User: The target is the large ribosomal subunit protein bL9 from Pseudomonadota, and the binder is a nanobody. Where do they meet?

Target sequence: MQVILLENIGNLGGLGDTVEVKAGYGRNFLIPKGKAVPATKANVAEFEARRAELEKAAAEALAAAQARGEKLAEVGLVTIAANAGDEGKLFGSIGTRDIADAVTAAGCEIDKAEVRLPEGALRETGEHVVAVQVHPEVMIDVTVAVVPE

Starting nanobody: EVQLVESGGGVVQPGGSLRLSCAASGFTISSYNLYWYRQAAGIERELIASILALGFTYYVDSVKGRFTISRDNSENTMYLQMNSLRAEDTGLYYCAALDQYSHNDEEYNAMDYWGQGTLVTVSS

Reply: The site centres on the target's stretch from Arg27 to Pro38, flanked by a helix running through Asn43 to Leu54 and a patch around Ala113 and Arg116. The binder's CDR1 meets target Pro32, CDR2 lies against the helix, and CDR3 reaches target Lys33, Lys35 and Arg116. Numbering is sequential along each chain and follows no antibody scheme. All structures and outcomes here are computed, not measured in experiments.

User: What does Glu107Gln do to the starting design?

Reply: Predicted affinity is about unchanged, so the start remains the running best. In CDR3, Glu107 makes a backbone hydrogen bond to target Lys33, while glutamine has no lasting contact. Neither that bond nor the charge seems essential here.

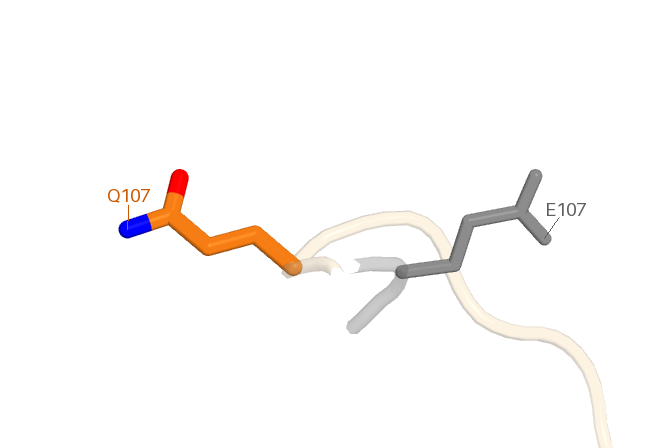
Glu107Gln, with the old binder overlaid on the new pose, the old side chain gray and the new orange; target residues, blue in other close-ups, are too distant to draw. Here and below, any dashes link polar atoms that lie close in one sampled model; a bond that most other predictions lack is treated as absent in the text.

User: What about Phe56Asn with Leu98Lys?

Reply: Predicted affinity falls sharply. Phe56 in CDR2 nestles among target Leu6, Val37, Asn43, Glu46, Phe47 and Leu54, and Leu98 in CDR3 rests against target Lys33. The variant cannot be placed reliably, so its contacts are unknown. Losing a large ring and setting lysine beside lysine could both hurt, but their effects cannot be separated.

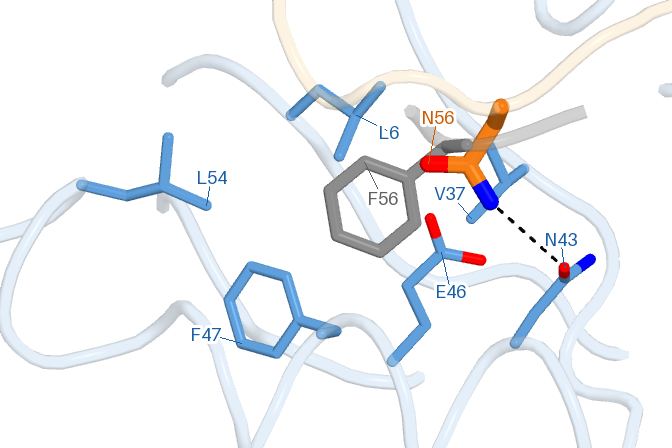
Phe56Asn with target Leu6, Val37, Asn43, Glu46, Phe47 and Leu54.

User: How does His103Val fare?

Reply: It is a predicted gain and becomes the running best. Histidine at this CDR3 position only grazes target Val134, His135 and Pro136. Valine settles against target Glu114, Gln133, His135 and Pro136 and makes a backbone hydrogen bond to Arg116, suggesting that a compact nonpolar side chain seats the loop better. Binder Tyr101 also reaches target Ala61, the bond to target Lys33 passes from binder Glu107 to Glu106, and binder Tyr108 leaves target Asn28.

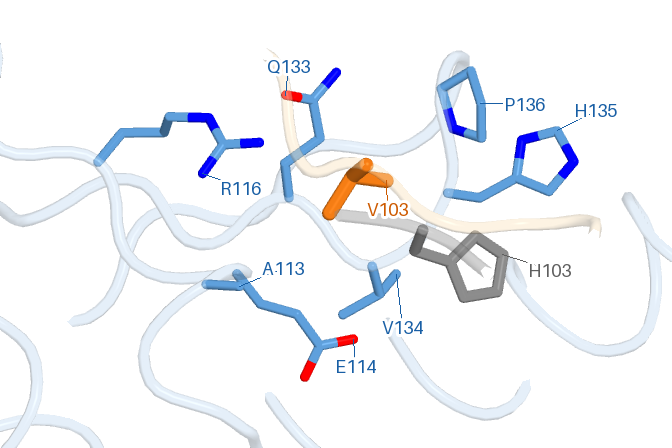
His103Val with target Glu114, Arg116 and Gln133 to Pro136.

User: And Leu54Val together with Glu107Asp?

Reply: Predicted affinity rises, and both edits carry forward. In CDR2, valine keeps leucine's backbone hydrogen bond to target Arg50 and its contact with the target's own Leu54. Binder Glu107 has no stable partner in the running best, whereas Asp107 makes a backbone hydrogen bond to target Lys33. Binder Ala110 gains one too, while binder Thr57 and Glu106 lose their backbone bonds. The shorter side chains may fit more neatly, though neither edit can take sole credit.

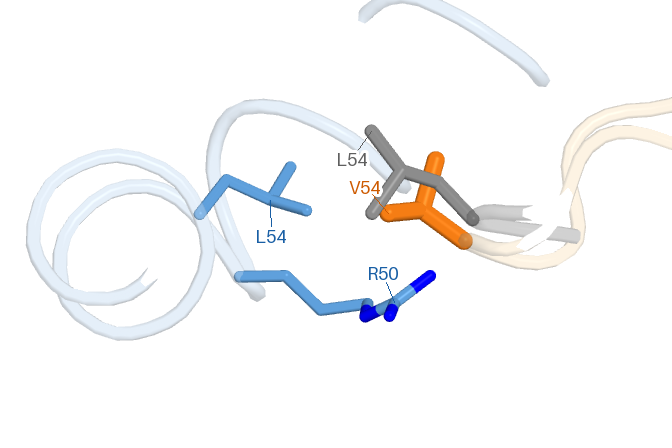
Binder edit Leu54Val with target Arg50 and Leu54.

User: What happens with Tyr108Gln and Asn109Phe?

Reply: The pair is predicted to stabilize the complex and joins the running best. In CDR3, Tyr108 by now touches target Asn28 and Pro32, and glutamine keeps only Pro32. Position 109 has no persistent contact before or after. Binder Leu52 picks up target Val37, but the contacts do not really explain the gain.

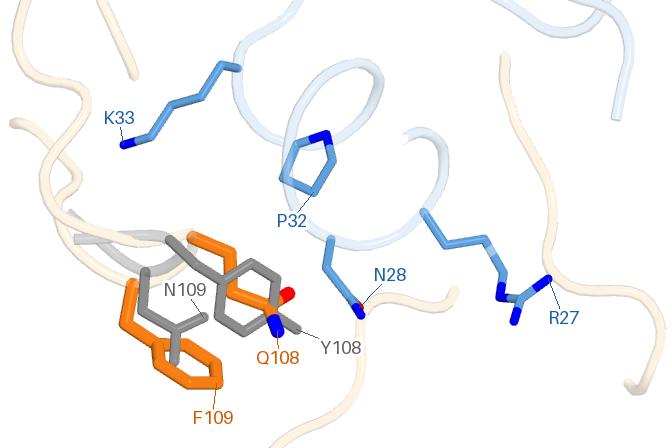
Tyr108Gln and Asn109Phe with target Arg27, Asn28, Pro32 and Lys33.

User: What about Val103Ser with Gln108Pro?

Reply: This variant is a large predicted loss. Serine keeps the backbone bond to target Arg116 and adds a hydrogen bond to the backbone of Gln133, but gives up Glu114. Proline loses glutamine's contact with target Pro32 and only brushes Asn28 and Lys33. Reduced nonpolar packing, a constrained loop backbone or both could be responsible.

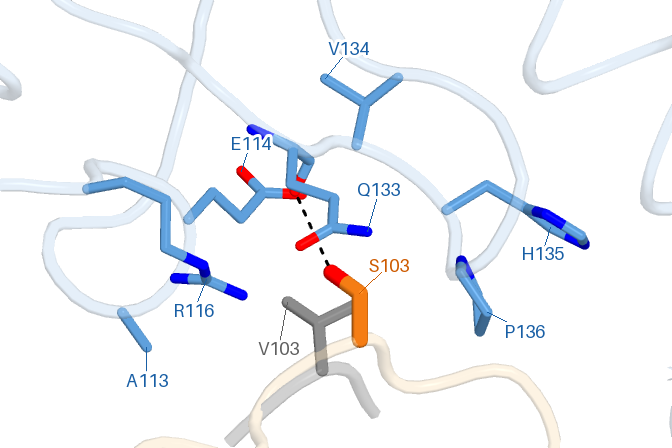
Val103Ser with target Glu114, Arg116 and Gln133 to Pro136.

User: How does Val103Tyr compare with the running best?

Reply: Predicted affinity falls. Tyrosine touches more of the target, hydrogen bonding to the backbones of Ala113, Glu114 and Gln133, although it loses valine's contact with Pro136. Fitting a bulky ring and burying polar groups may cost more than the new bonds return.

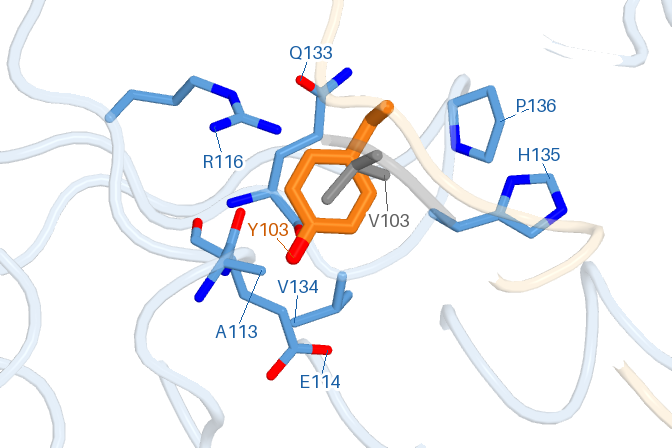
Val103Tyr with target Ala113, Glu114, Arg116 and Gln133 to Pro136.

User: What does Tyr35Ala do?

Reply: Predicted affinity holds about level, and the running best stays. Binder Tyr35 in CDR1 lies against target Pro32 and hydrogen bonds to its backbone, while alanine does neither. Those contacts apparently contribute little on balance.

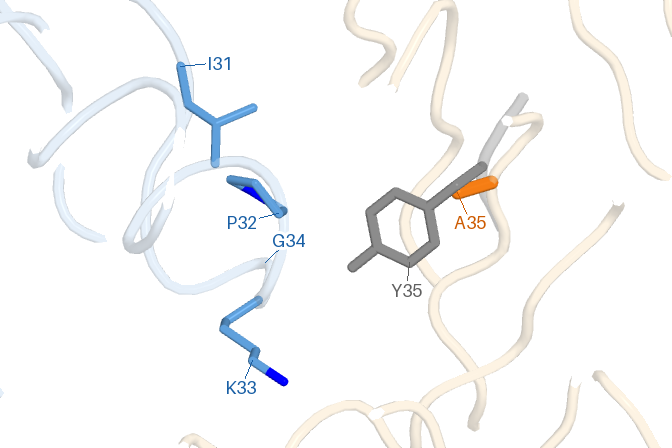
Tyr35Ala with target Ile31, Pro32, Lys33 and Gly34.

User: And Asn33Asp with Ser102Phe?

Reply: They are predicted to destabilize the complex greatly. Asn33 in CDR1 only skims target Lys33 and Gly34, as Ser102 in CDR3 does target Lys35. No dependable arrangement emerges for the variant. The new charge or the bulky ring might disturb the loops, but the contacts cannot settle it.

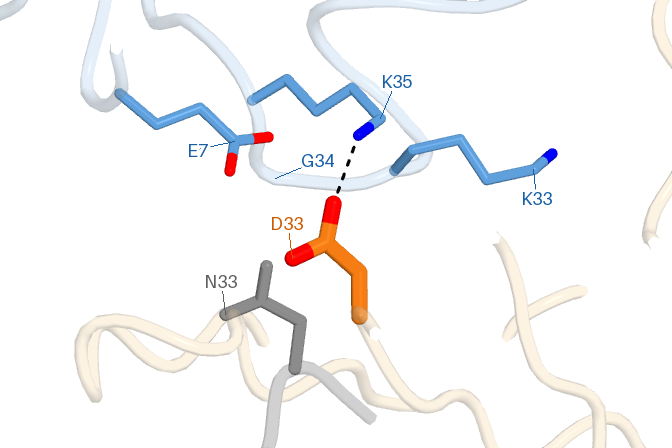
Asn33Asp with target Glu7, Lys33, Gly34 and Lys35.

User: What is the effect of Phe56Ile?

Reply: Predicted affinity falls steeply. Isoleucine retains target Val37 and Glu46 but loses Leu6, Asn43, Phe47 and Leu54. This single edit suggests that being hydrophobic is not enough here: the broad aromatic ring spans a surface that a smaller, branched side chain cannot cover.

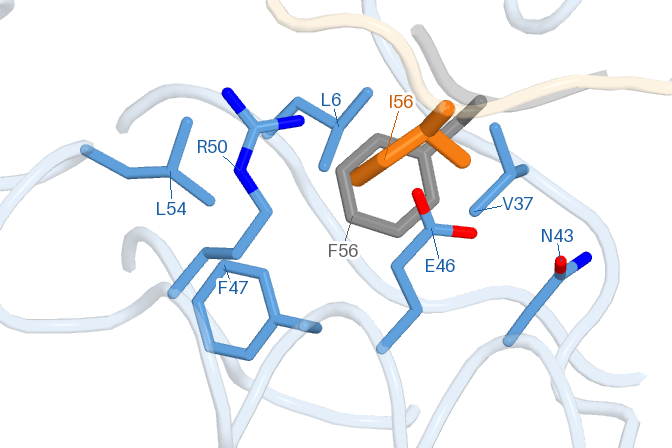
Phe56Ile with target Leu6, Val37, Asn43, Glu46, Phe47, Arg50 and Leu54.

User: How about Met111Ile?

Reply: The result is a large predicted loss. Met111 in CDR3 makes only glancing contact with target Pro32, and isoleucine has none that lasts. Elsewhere, binder Asn104 leaves target Ala113, binder Glu106 replaces Asp105 against target Phe29, and binder Phe109 meets target Lys33. These shifts suggest that methionine supports the loop's shape in a way a branched residue does not.

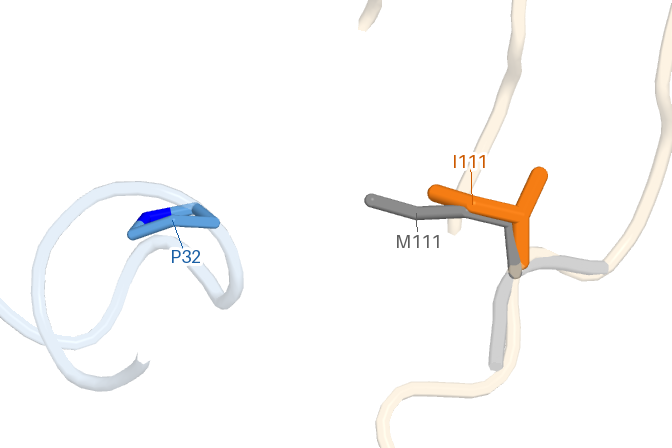
Met111Ile with target Pro32.

User: What does Asp99Glu do?

Reply: Predicted affinity rises, making this variant the running best. Neither residue at this CDR3 position holds on to the target, so the effect is probably indirect. Binder Tyr101 gains contacts with target Glu7 and Ala58, while binder Asp105 leaves target Phe29 and moves its salt bridge from Lys35 to Arg116. The longer side chain may let the loop settle differently.

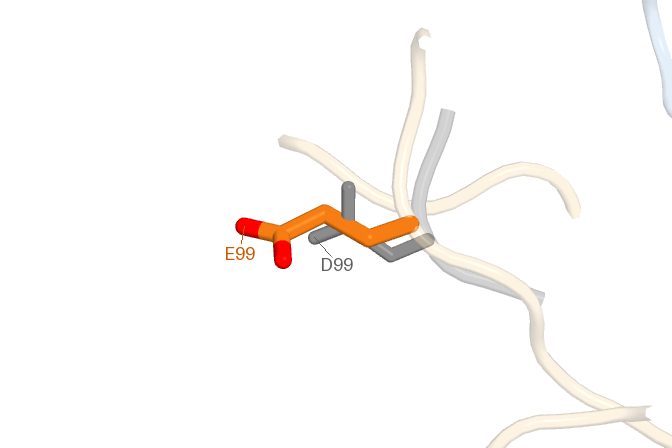
Asp99Glu, with no target residue near enough to draw.

User: And Leu52Met?

Reply: There is essentially no predicted change, so leucine stays. Both side chains at this CDR2 position touch target Gly34, and methionine also reaches Leu6. Binder Asp105 switches back from target Arg116 to Lys35. Either nonpolar residue seems to serve.

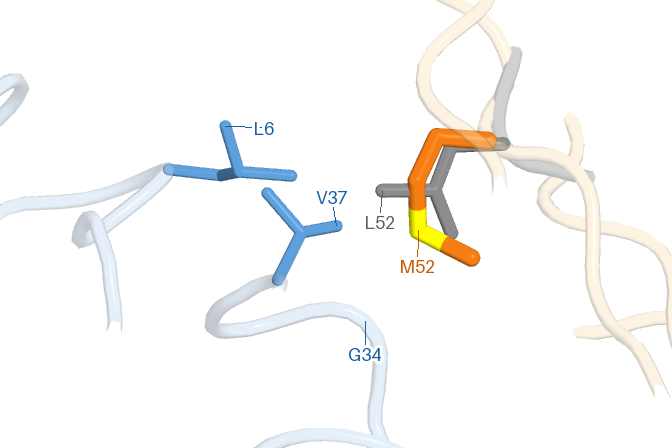
Leu52Met with target Leu6, Gly34 and Val37.

User: What happens with Val103His at this point?

Reply: Restoring histidine is predicted to destabilize the complex. It now hydrogen bonds to target Glu114 and the backbone of Gln133, but loses valine's packing against His135 and Pro136. Binder Tyr101 also leaves target His135. As with tyrosine, extra polar bonds seem a poor trade for valine's fit.

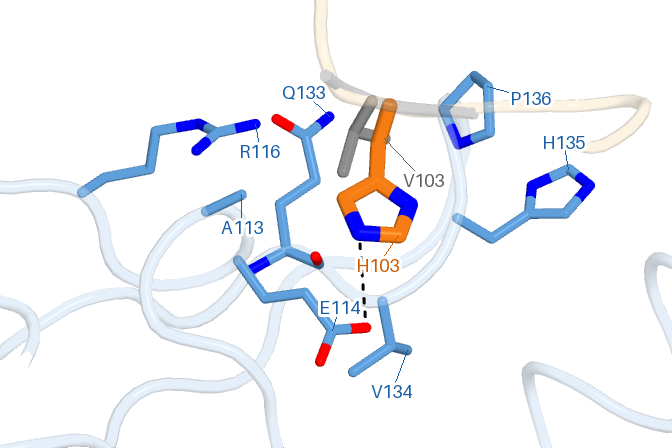
Val103His with target Glu114, Arg116 and Gln133 to Pro136.

User: What if Val54Leu accompanies Val103His?

Reply: Predicted affinity falls a long way. Leucine meets target Arg50 and Leu54 as valine does. Histidine bonds to target Glu114 and the backbone of Val134 but loses Gln133, and binder Tyr101 leaves target Glu7 and His135. The loss exceeds that of Val103His alone, which suggests valine suits binder position 54 better, though the contacts there do not show why.

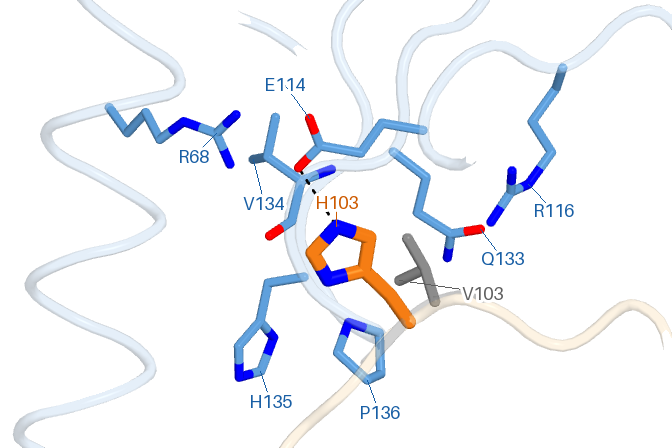
Val103His with target Arg68, Glu114, Arg116 and Gln133 to Pro136.

User: How do Val54Tyr and Ser102Gly fare?

Reply: Together they bring a large predicted loss. Tyrosine keeps valine's contacts and adds packing against target Arg50 and Ala57. Serine lightly touches target Lys35 and Pro136, and glycine only Lys35. Next door, binder Val103 loses target Glu114 and its backbone bond to Arg116. Glycine may loosen CDR3, or tyrosine may shift the binder.

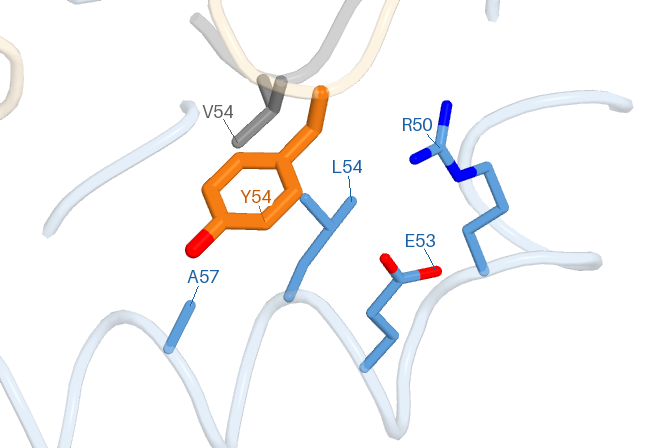
Val54Tyr with target Arg50, Glu53, Leu54 and Ala57.

User: What about Leu98Met?

Reply: With methionine, predicted affinity falls. Both residues lie against target Lys33. Binder Asp105 trades target Arg116 for Lys35, but it does so without penalty in Leu52Met, so the contacts leave this result unexplained. The less flexible leucine may simply fit the lysine's hydrocarbon stem better.

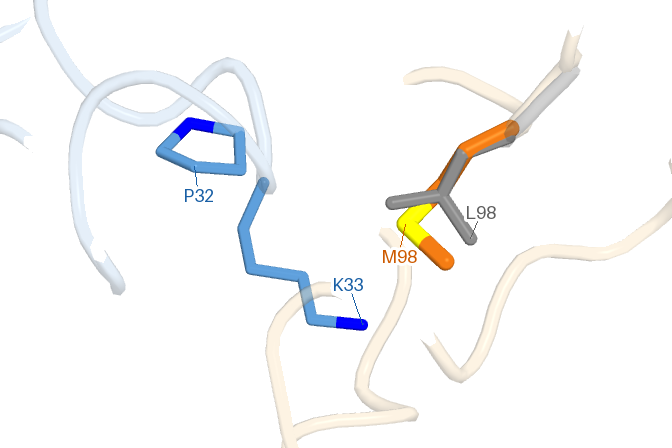
Leu98Met with target Pro32 and Lys33.

User: And Val54Tyr combined with Val103His?

Reply: This pair is predicted to destabilize the complex severely. Tyrosine adds packing against target Arg50, but histidine holds none of valine's contacts, and binder Tyr101 loses target Glu7 and His135. Since Val103His alone costs less, bulk at binder position 54 probably adds to the damage.

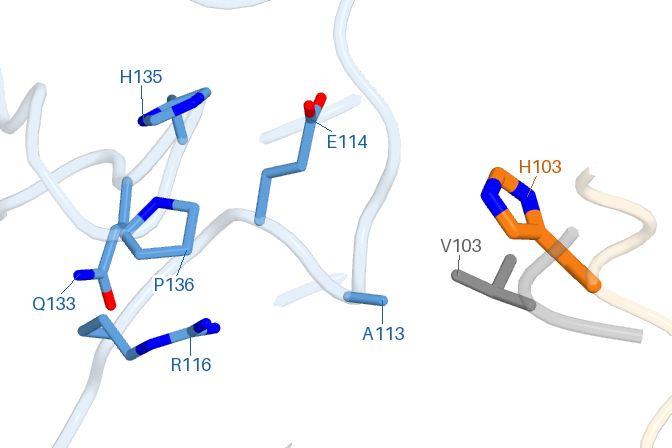
Val103His with target Ala113, Glu114, Arg116, Gln133, His135 and Pro136.

User: Which design ranks highest overall?

Reply: The variant carrying Leu54Val, Asp99Glu, His103Val, Glu107Asp, Tyr108Gln and Asn109Phe does, with a large predicted gain over the start and a confidently modelled interface.

Its sequence: EVQLVESGGGVVQPGGSLRLSCAASGFTISSYNLYWYRQAAGIERELIASILAVGFTYYVDSVKGRFTISRDNSENTMYLQMNSLRAEDTGLYYCAALEQYSVNDEDQFAMDYWGQGTLVTVSS

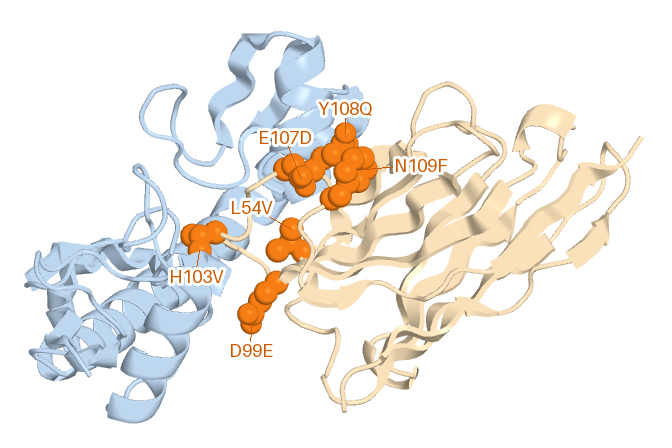
The whole final complex, with the target pale blue, the binder pale orange and side chains that differ from the start as orange spheres.

User: What does this target want from a binder?

Reply: The predictions favor two anchors: phenylalanine at binder position 56, spread across target Leu6, Val37 and the helix around Phe47, and compact, nonpolar valine at binder position 103, against target Glu114, Gln133, His135 and Pro136. Around target Lys33, the favored design places Leu98 and backbone hydrogen bonds from Asn104, Asp107 and Ala110. The predictions also favor the binder's Glu99 and Met111, probably for loop shape, and, on evidence from paired edits, a small valine at 54. Alanine at 35 and methionine at 52 are tolerated.

They argue against shrinking the binder's Phe56, putting histidine or tyrosine at 103, or making the seemingly mild edits Met111Ile and Leu98Met. Bulk at 54, replacements for Ser102 and proline at 108 also look risky, although each appears only alongside another edit. Overall, the predictions favor close fit over extra hydrogen bonds.